Engineer: A tryptophan on a short helix stands out at this site, beside a strand carrying a proline and several charged residues. The target is a YhcH/YjgK/YiaL family protein from Helicobacter, possibly just one domain.

Target sequence: MAILGKLNTLEHLFRKTRELETLYSYLTNMLTSEHAWHQALRNQKEGSSKRPLEHGMHAMEIVYRPTQDGVLETHRAYVDFLLVVEGSELVLWNDITDLKVQDSYDASIDRQTYYAHSNPCAIPMHAGMLGIFMDYDAHTTRPMDSKLVRKVVAKVPKELIKLKL

Starting minibinder, 69 residues: SEEDEEPRSAEEEEELFELLLELAEAGLEMSPAAKIYAKYGGNMTSGQFKKFAAQAKKDLKAYKKKKKQ

Structure prediction before any mutation:
């Protein structure tokens, strides 16, 4: 089940465990203009960096200009928490049961890829919006415009996923 | 330009990772080192990293001294 919404509206999902509350605090800081972590992302040159989080979590902090569709992918060891901090992009989503596998699961990079679907679900993601993608939620991105996107993809070990619906 | 200097070495990448984790665990998110990190961002050059690392080590040393029982 993919979950999409504004980070602030989705706070309740993070309340069950201290690990998830710590993650929520990090994501909130990324949206807080005076916080050092937000400022670091705003000042980051185009590219990506890996940031350690507690409890075996980490985040990819990404600044890029979308130019083409990505490749539909899933992960098995980690669940993706995608937060857009600045800019906009489309998230493309398909259930893996509707897709043809391109590259079989590679444990060294925790990734399986899929051939593009002719009619993916496309969802605009704007600043402050969060997406959570399980191992059956194939996802990637599509450009919305030529502007920079600043985003975070927090990687959360599957065993920590105890969301309070 | 000359300011677009060398990327960090593999050792500097590991040290950046470790120092950021230590600062976060210590609650030093408003420290002088955190402000340097905020200025350059997570993909800072080797030269920028050295400035960050020097300050981060000072901040952590001061924190540990205050916390020592």
């Amino acid at each position: 089940m993919a979950i999409l919404g504004k980070l602030n509206t989705l706070e309740h999902l993070f309340r069950k465990t201290r690990e998830l509350e710590t993650l929520y605090s990090y994501l909130t800081n990324m949206l807080t203009s005076e916080h050092a972590w937000h400022q670091a992302l705003r000042n980051q040159k185009e590219g990506s960096s890996k940031r350690p989080l507690e409890h075996g979590m980490h985040a990819m902090e990404i600044v890029y200009r979308p130019t083409q569709d990505g490749v539909l992918e899933t992960h098995r060891a980690y669940v993706d928490f995608l937060l857009v901090v600045e800019g906009s992009e489309l998230v493309l989503w398909n259930d893996i049961t509707d897709l043809k596998v391109q590259d079989s699961y590679d444990a060294s990079i925790d990734r399986q890829t899929y051939y593009a679907h002719s009619n993916p679900c496309a969802i605009p993601m704007h600043a402050g919006m969060l997406g959570i993608f399980m191992d059956y939620d194939a996802h990637t991105t599509r450009p919305m415009d030529s502007k920079l996107v600043r985003k975070v993809v927090a990687k959360v070990p599957k065993e920590l996923i105890k969301l309070k619906l | 330009s000359e300011e677009d200097e060398e990327p960090r070495s593999a050792e500097e990448e590991e040290e950046l990772f470790e120092l950021l984790l230590e600062l976060a665990e210590a609650g030093l998110e408003m420290s002088p080192a955190a402000k340097i990190y905020a200025k350059y961002g997570g993909n800072m050059t080797s030269g920028q990293f050295k400035k960050f690392a020097a300050q981060a080590k000072k901040d952590l040393k001061a924190y540990k001294k205050k916390k020592k029982q």

Analyst: Every structure and binding outcome here comes from computation, not measurement. Each round alters the template, meaning the best binder so far.

Engineer: Take lysine in place of Glu25, a first-helix residue that grazes target Glu54. Is that likely to harm binding?

Analyst: No, it is likely neutral, and the template stays. Lysine also only grazes Glu54, perhaps too little for the opposite charges to matter. Binder Leu21 loses its contact with target Pro52.

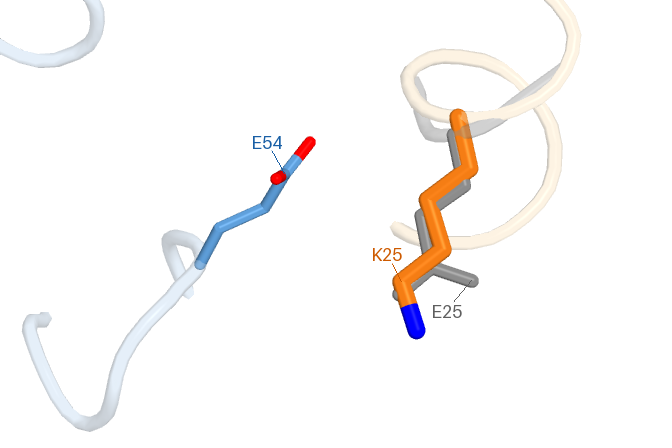
Lysine in place of Glu25 near target Glu54, with the old side chain gray, the new one orange and target residues blue. Dashes in these pictures mark polar contacts in a single prediction; the description keeps to bonds found in a majority of the models.

Engineer: Is the binder improved by arginine in place of Gly41, in the loop after the second helix, which brushes target Ala40 and Gln44?

Analyst: It appears not; predicted binding worsens greatly. No reliable pose emerges. The loop may need glycine's small size or backbone freedom.

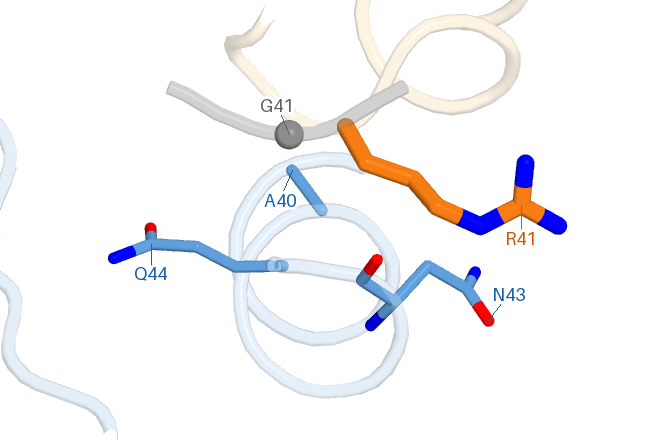
Arginine in place of Gly41, with target Ala40, Asn43 and Gln44.

Engineer: First-helix Leu20 rests on target Pro52. With lysine in its place, how does the binder compare?

Analyst: It is predicted to bind far worse than the template, and its placement is uncertain. A charged side chain probably makes a poor cover for the nonpolar proline ring.

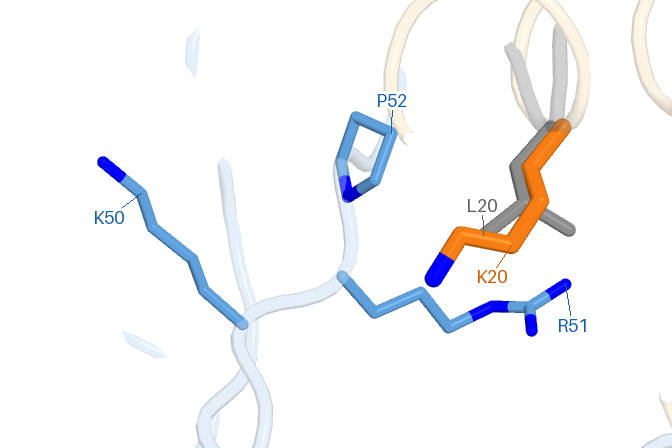
Lysine in place of Leu20, with target Lys50, Arg51 and Pro52.

Engineer: Next come isoleucine in place of Ala38 and tryptophan in place of Gly41. Second-helix Ala38 touches target Ala36 and Gln39, and its backbone hydrogen-bonds to target Asn43. Is the pair likely to hurt?

Analyst: Yes, likely severely. No credible complex forms. Both add bulk close to the target helix, but their effects cannot be separated.

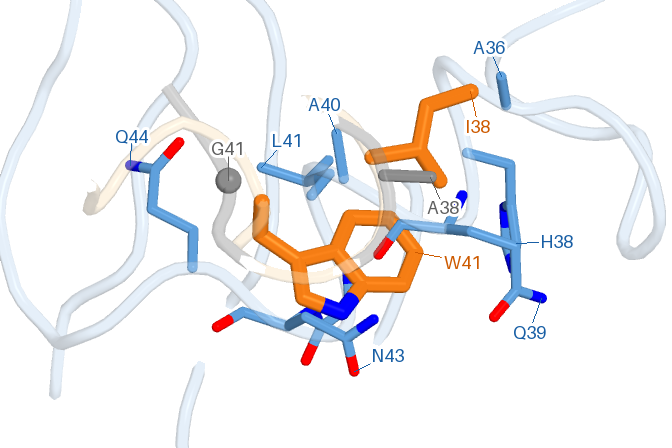
Isoleucine at 38 and tryptophan at 41, with target Ala36, Gln39, Ala40 and Gln44.

Engineer: The binder's loop residue Asn43 lies against target Gln44 and Lys45, hydrogen-bonding to the Lys45 backbone. Does aspartate in its place help?

Analyst: It appears not; predicted binding worsens. The hydrogen bond survives, but the packing on both residues goes. A neutral amide seems to sit better here than a carboxylate, despite the nearby lysine.

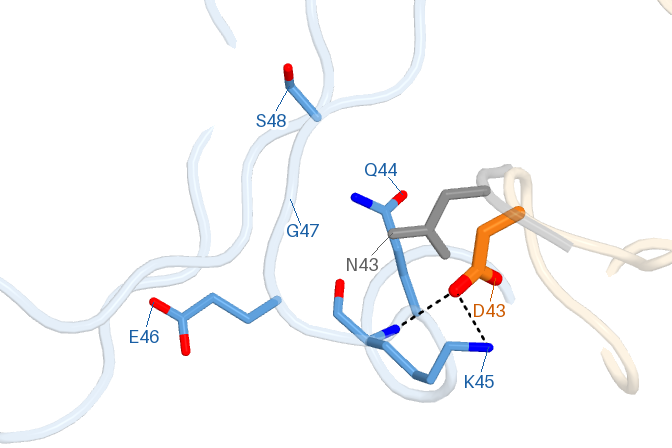
Aspartate in place of binder Asn43, with target Gln44, Lys45 and Glu46.

Engineer: Glu29, in the loop after the first helix, touches target His35 and Trp37. How does the binder compare with methionine in its place and glutamate in place of Gly41?

Analyst: Its predicted binding is far worse, with no dependable pose. Losing Gly41 could be enough, so this says little about methionine.

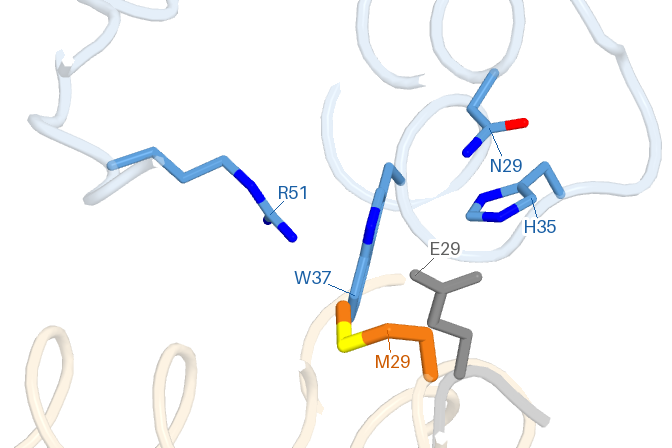
Methionine in place of Glu29, with target His35 and Trp37.

Engineer: Consider aspartate in place of Phe17 and arginine in place of Gly42. First-helix Phe17 contacts target Lys50 and Pro52, while loop Gly42 skims target Gln44 and Ser49. Is harm likely?

Analyst: Yes, a large loss is predicted, and the binder finds no convincing position. Arginine may crowd the loop, though either substitution could be responsible.

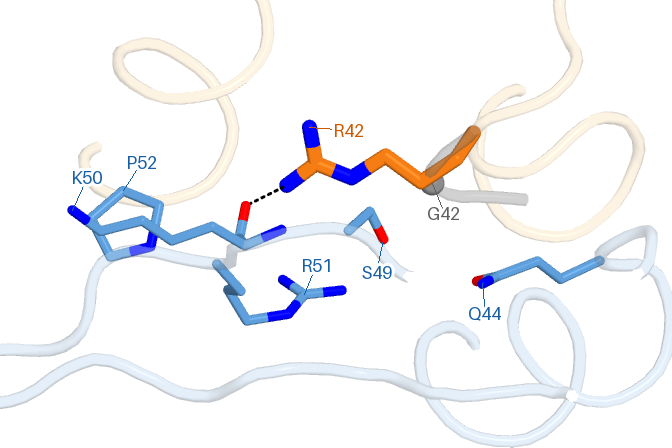
Arginine in place of Gly42, with target Gln44 and Ser49.

Engineer: Is the binder improved by isoleucine alone in place of Glu29, the residue against target His35 and Trp37?

Analyst: It appears not; modelled binding weakens. Isoleucine keeps His35 but loses Trp37, and binder Leu21 slips off target Pro52. A branched, nonpolar residue may fit poorly beside these two rings.

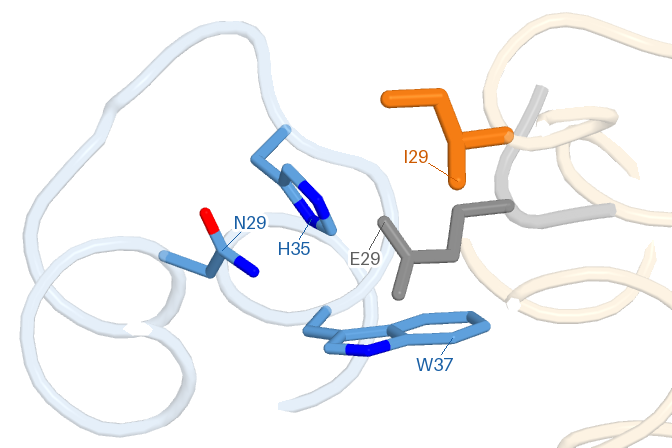
Isoleucine in place of Glu29, with target His35 and Trp37.

Engineer: What about phenylalanine in place of Leu20, on target Pro52, with histidine in place of Ala38, on target Ala36 and Gln39? How does that compare?

Analyst: It is expected to bind far worse than the template. The pose is unresolved. Either ring might be too bulky for its spot.

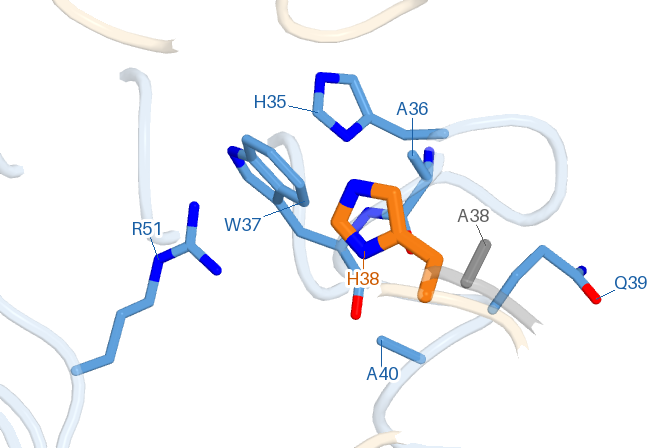
Histidine in place of Ala38, with target Ala36, Gln39 and Ala40.

Engineer: Is alanine in place of Gly42, beside target Gln44 and Ser49, likely to be harmful?

Analyst: Yes, likely harmful. Alanine still only skims both. Binder Lys39 gains a backbone hydrogen bond to target Asn43, but binder Asn43 stops packing on target Gln44. Even a methyl group seems to shift this loop.

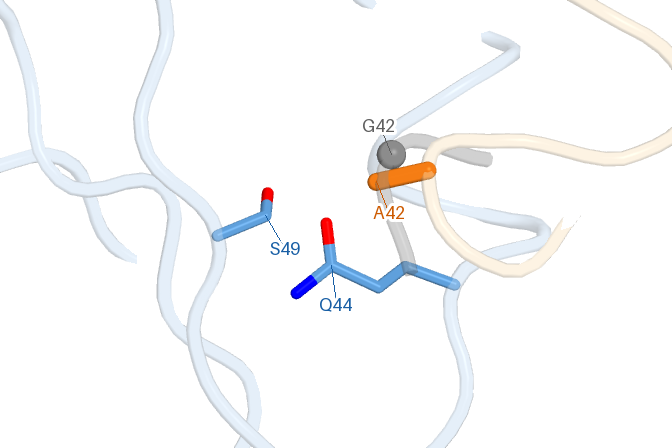
Alanine in place of Gly42, with target Gln44 and Ser49.

Engineer: Does proline in place of Gly41, near target Ala40 and Gln44, improve things?

Analyst: It appears not; predicted binding drops, and no trustworthy pose remains. Proline restricts the backbone, possibly ruling out a turn that glycine allows.

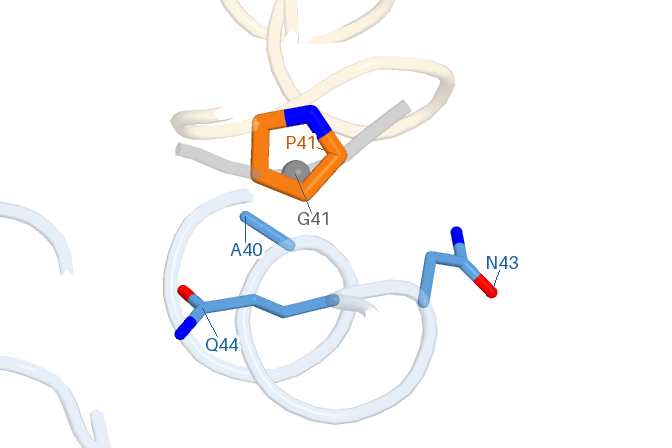
Proline in place of Gly41, with target Ala40, Asn43 and Gln44.

Engineer: Now take isoleucine in place of Leu20 and tyrosine in place of binder Asn43. The originals meet target Pro52 and the Gln44–Lys45 loop, respectively. How does this compare?

Analyst: It binds far worse in the prediction, with no settled placement. Two contact points change shape at once, so neither can be singled out.

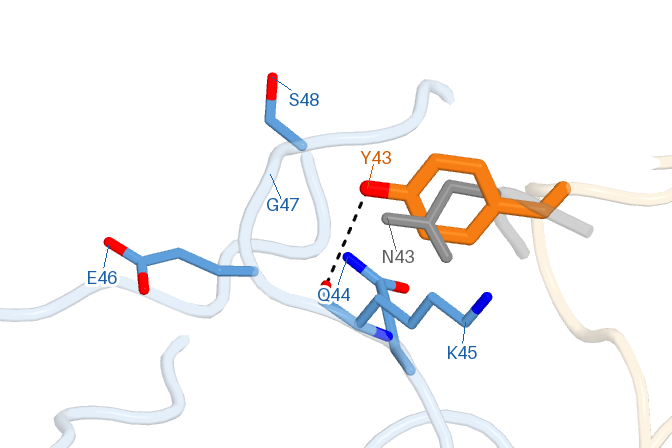
Tyrosine in place of binder Asn43, with target Gln44, Lys45 and Glu46.

Engineer: Is alanine in place of Gly41, with its light touch on target Ala40 and Gln44, likely to hurt?

Analyst: Yes, it likely does. Alanine packs on both, and binder Ala38 gains target Ala40, so the contacts don't explain the loss. Since arginine and proline also fare worse, glycine's backbone freedom may be what counts.

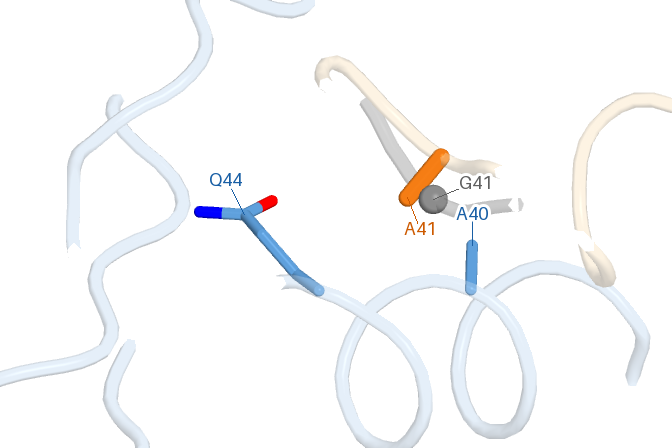
Alanine in place of Gly41, with target Ala40 and Gln44.

Engineer: Is the binder improved by glutamate in place of Phe17, which lies on target Lys50 and Pro52?

Analyst: It appears so; predicted binding strengthens, and this becomes the template. Glutamate keeps Pro52 but loses the packing on Lys50. Its charge may suit the basic Lys50–Arg51 stretch, though no salt bridge appears. The earlier aspartate came with a Gly42 substitution, so it does not contradict this.

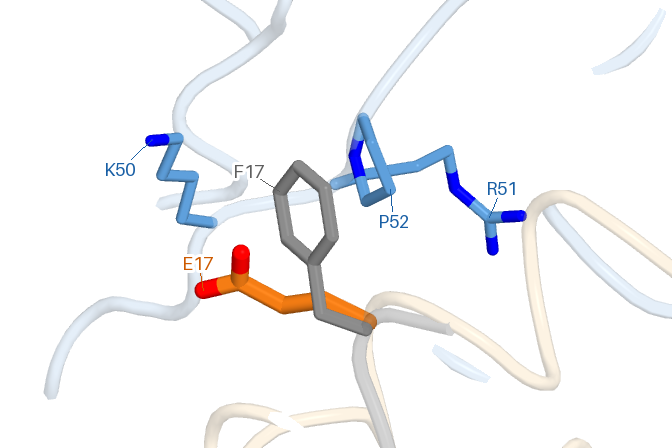
Glutamate in place of Phe17, with target Lys50, Arg51 and Pro52.

Engineer: With aspartate in place of Glu29, against target His35 and Trp37, how does the binder compare with the new template?

Analyst: It is predicted to bind comparably, so Glu29 stays. Aspartate touches both rings and hydrogen-bonds to His35, while binder Tyr37 loses a hydrogen bond to target Arg51. The gain and loss may cancel.

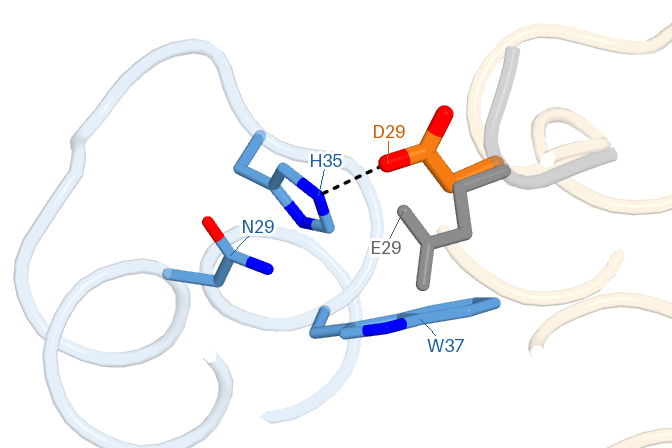
Aspartate in place of Glu29, with target His35 and Trp37.

Engineer: In the second helix, take isoleucine in place of Ala34 and leucine in place of Tyr37. Both originals touch target Trp37. Tyr37 also contacts target Ala40 and Arg51, and hydrogen-bonds to Arg51 and Glu61. Is that likely harmful?

Analyst: Yes, likely very harmful. The binder docks differently, with isoleucine on target Glu34, His35 and Ala36, and leucine on Gln39. Leucine cannot supply tyrosine's hydrogen bonds, but the added bulk at 34 may also contribute.

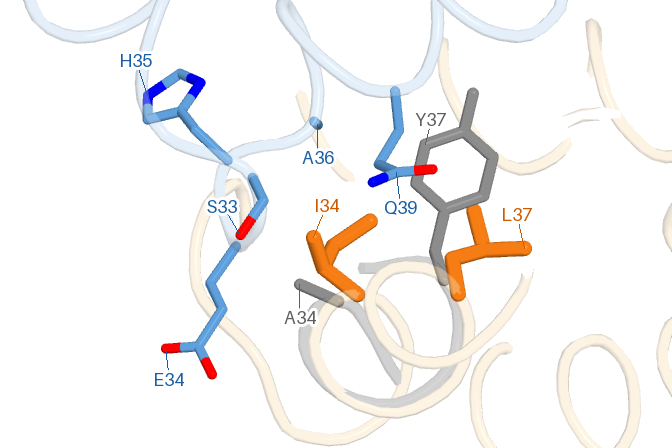
Isoleucine at 34 and leucine at 37, with target Glu34, His35, Ala36 and Gln39.

Engineer: Does it help to put phenylalanine back in place of Glu17, on target Pro52, with glutamine in place of Ala38, on target Ala36 and Gln39?

Analyst: It appears not; predicted binding worsens. Phenylalanine covers target Lys50, Arg51 and Pro52, and glutamine keeps alanine's contacts. Binder Gly42 gains backbone hydrogen bonds, while Leu21 loses target Leu53 and Glu29 loses target Trp37. Undoing the Glu17 gain could account for the result, leaving glutamine's effect unclear.

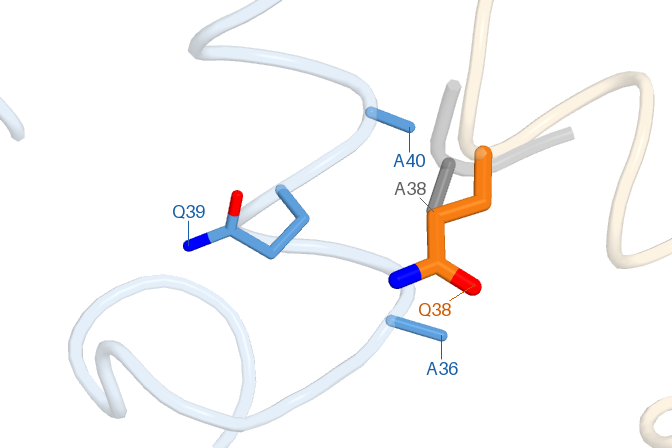
Glutamine in place of Ala38, with target Ala36, Gln39 and Ala40.

Engineer: Gly42 now brushes target Ala40, Gln44 and Ser49. How does leucine in its place compare?

Analyst: It is predicted to bind far worse, without a reliable pose. Together with the alanine result, that suggests this position has little room for a side chain.

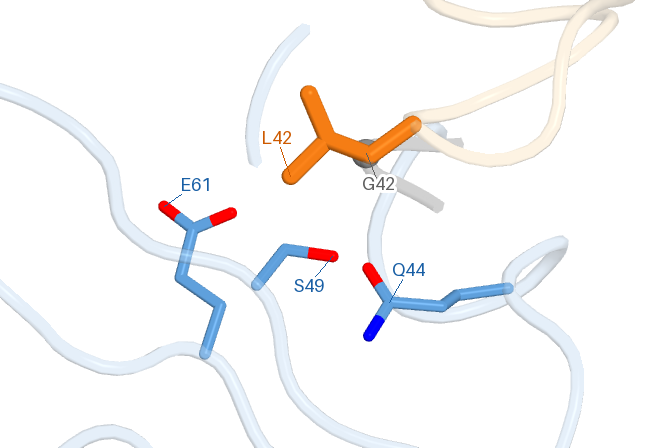
Leucine in place of Gly42, with target Gln44, Ser49 and Glu61.

Engineer: Consider tyrosine in place of first-helix Leu16 and glutamate in place of third-helix Gln48. Neither original touches the target consistently. Is harm likely?

Analyst: No, they are likely highly beneficial, and both enter the template. Tyrosine grazes target Ser49 and Lys50, glutamate grazes target Lys45, and binder Leu20 gains packing on target Arg51. Charge attraction and extra surface coverage may help, but such light contacts hardly explain so large a gain, and neither substitution can be credited alone.

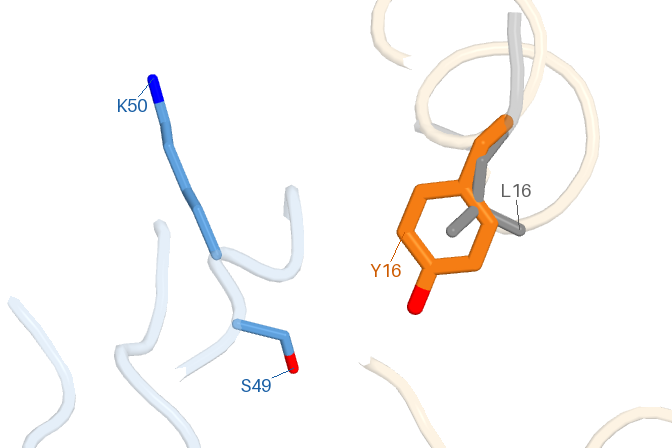
Tyrosine in place of Leu16, with target Ser49 and Lys50.

Engineer: Which design is best overall?

Analyst: That one, carrying Tyr16, Glu17 and Glu48. It has a confidently modelled interface and is predicted to bind far better than the start.

Final sequence: SEEDEEPRSAEEEEEYEELLLELAEAGLEMSPAAKIYAKYGGNMTSGEFKKFAAQAKKDLKAYKKKKKQ

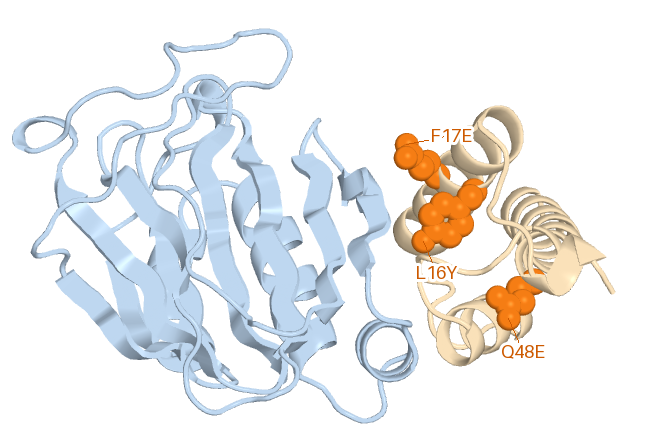
The final complex, with the target pale blue, the binder pale orange and side chains that differ from the start as orange spheres.

Engineer: What does this target want from a binder?

Analyst: The predictions favor nonpolar cover along its strand and around its tryptophan: binder Leu21 on target Pro52 and Leu53, and Leu20 on target Arg51 and Trp37. Binder Tyr37 adds a ring against target Trp37 and Ala40, with a hydrogen bond to Glu61. Binder Ala38 hydrogen-bonds through its backbone to target Asn43, and the binder's own Asn43 offers a neutral amide to the target Lys45 backbone.

At the edges, they favor glutamate over phenylalanine at 17, either acidic residue at 29, and Tyr16 with Glu48 as a pair. They argue against lysine at 20, isoleucine at 29, aspartate at 43 and changing Ala34 and Tyr37 together. Bulk at 38 is suspect but never isolated. Above all, they favor keeping glycine at 41 and 42, where even alanine lowers predicted binding.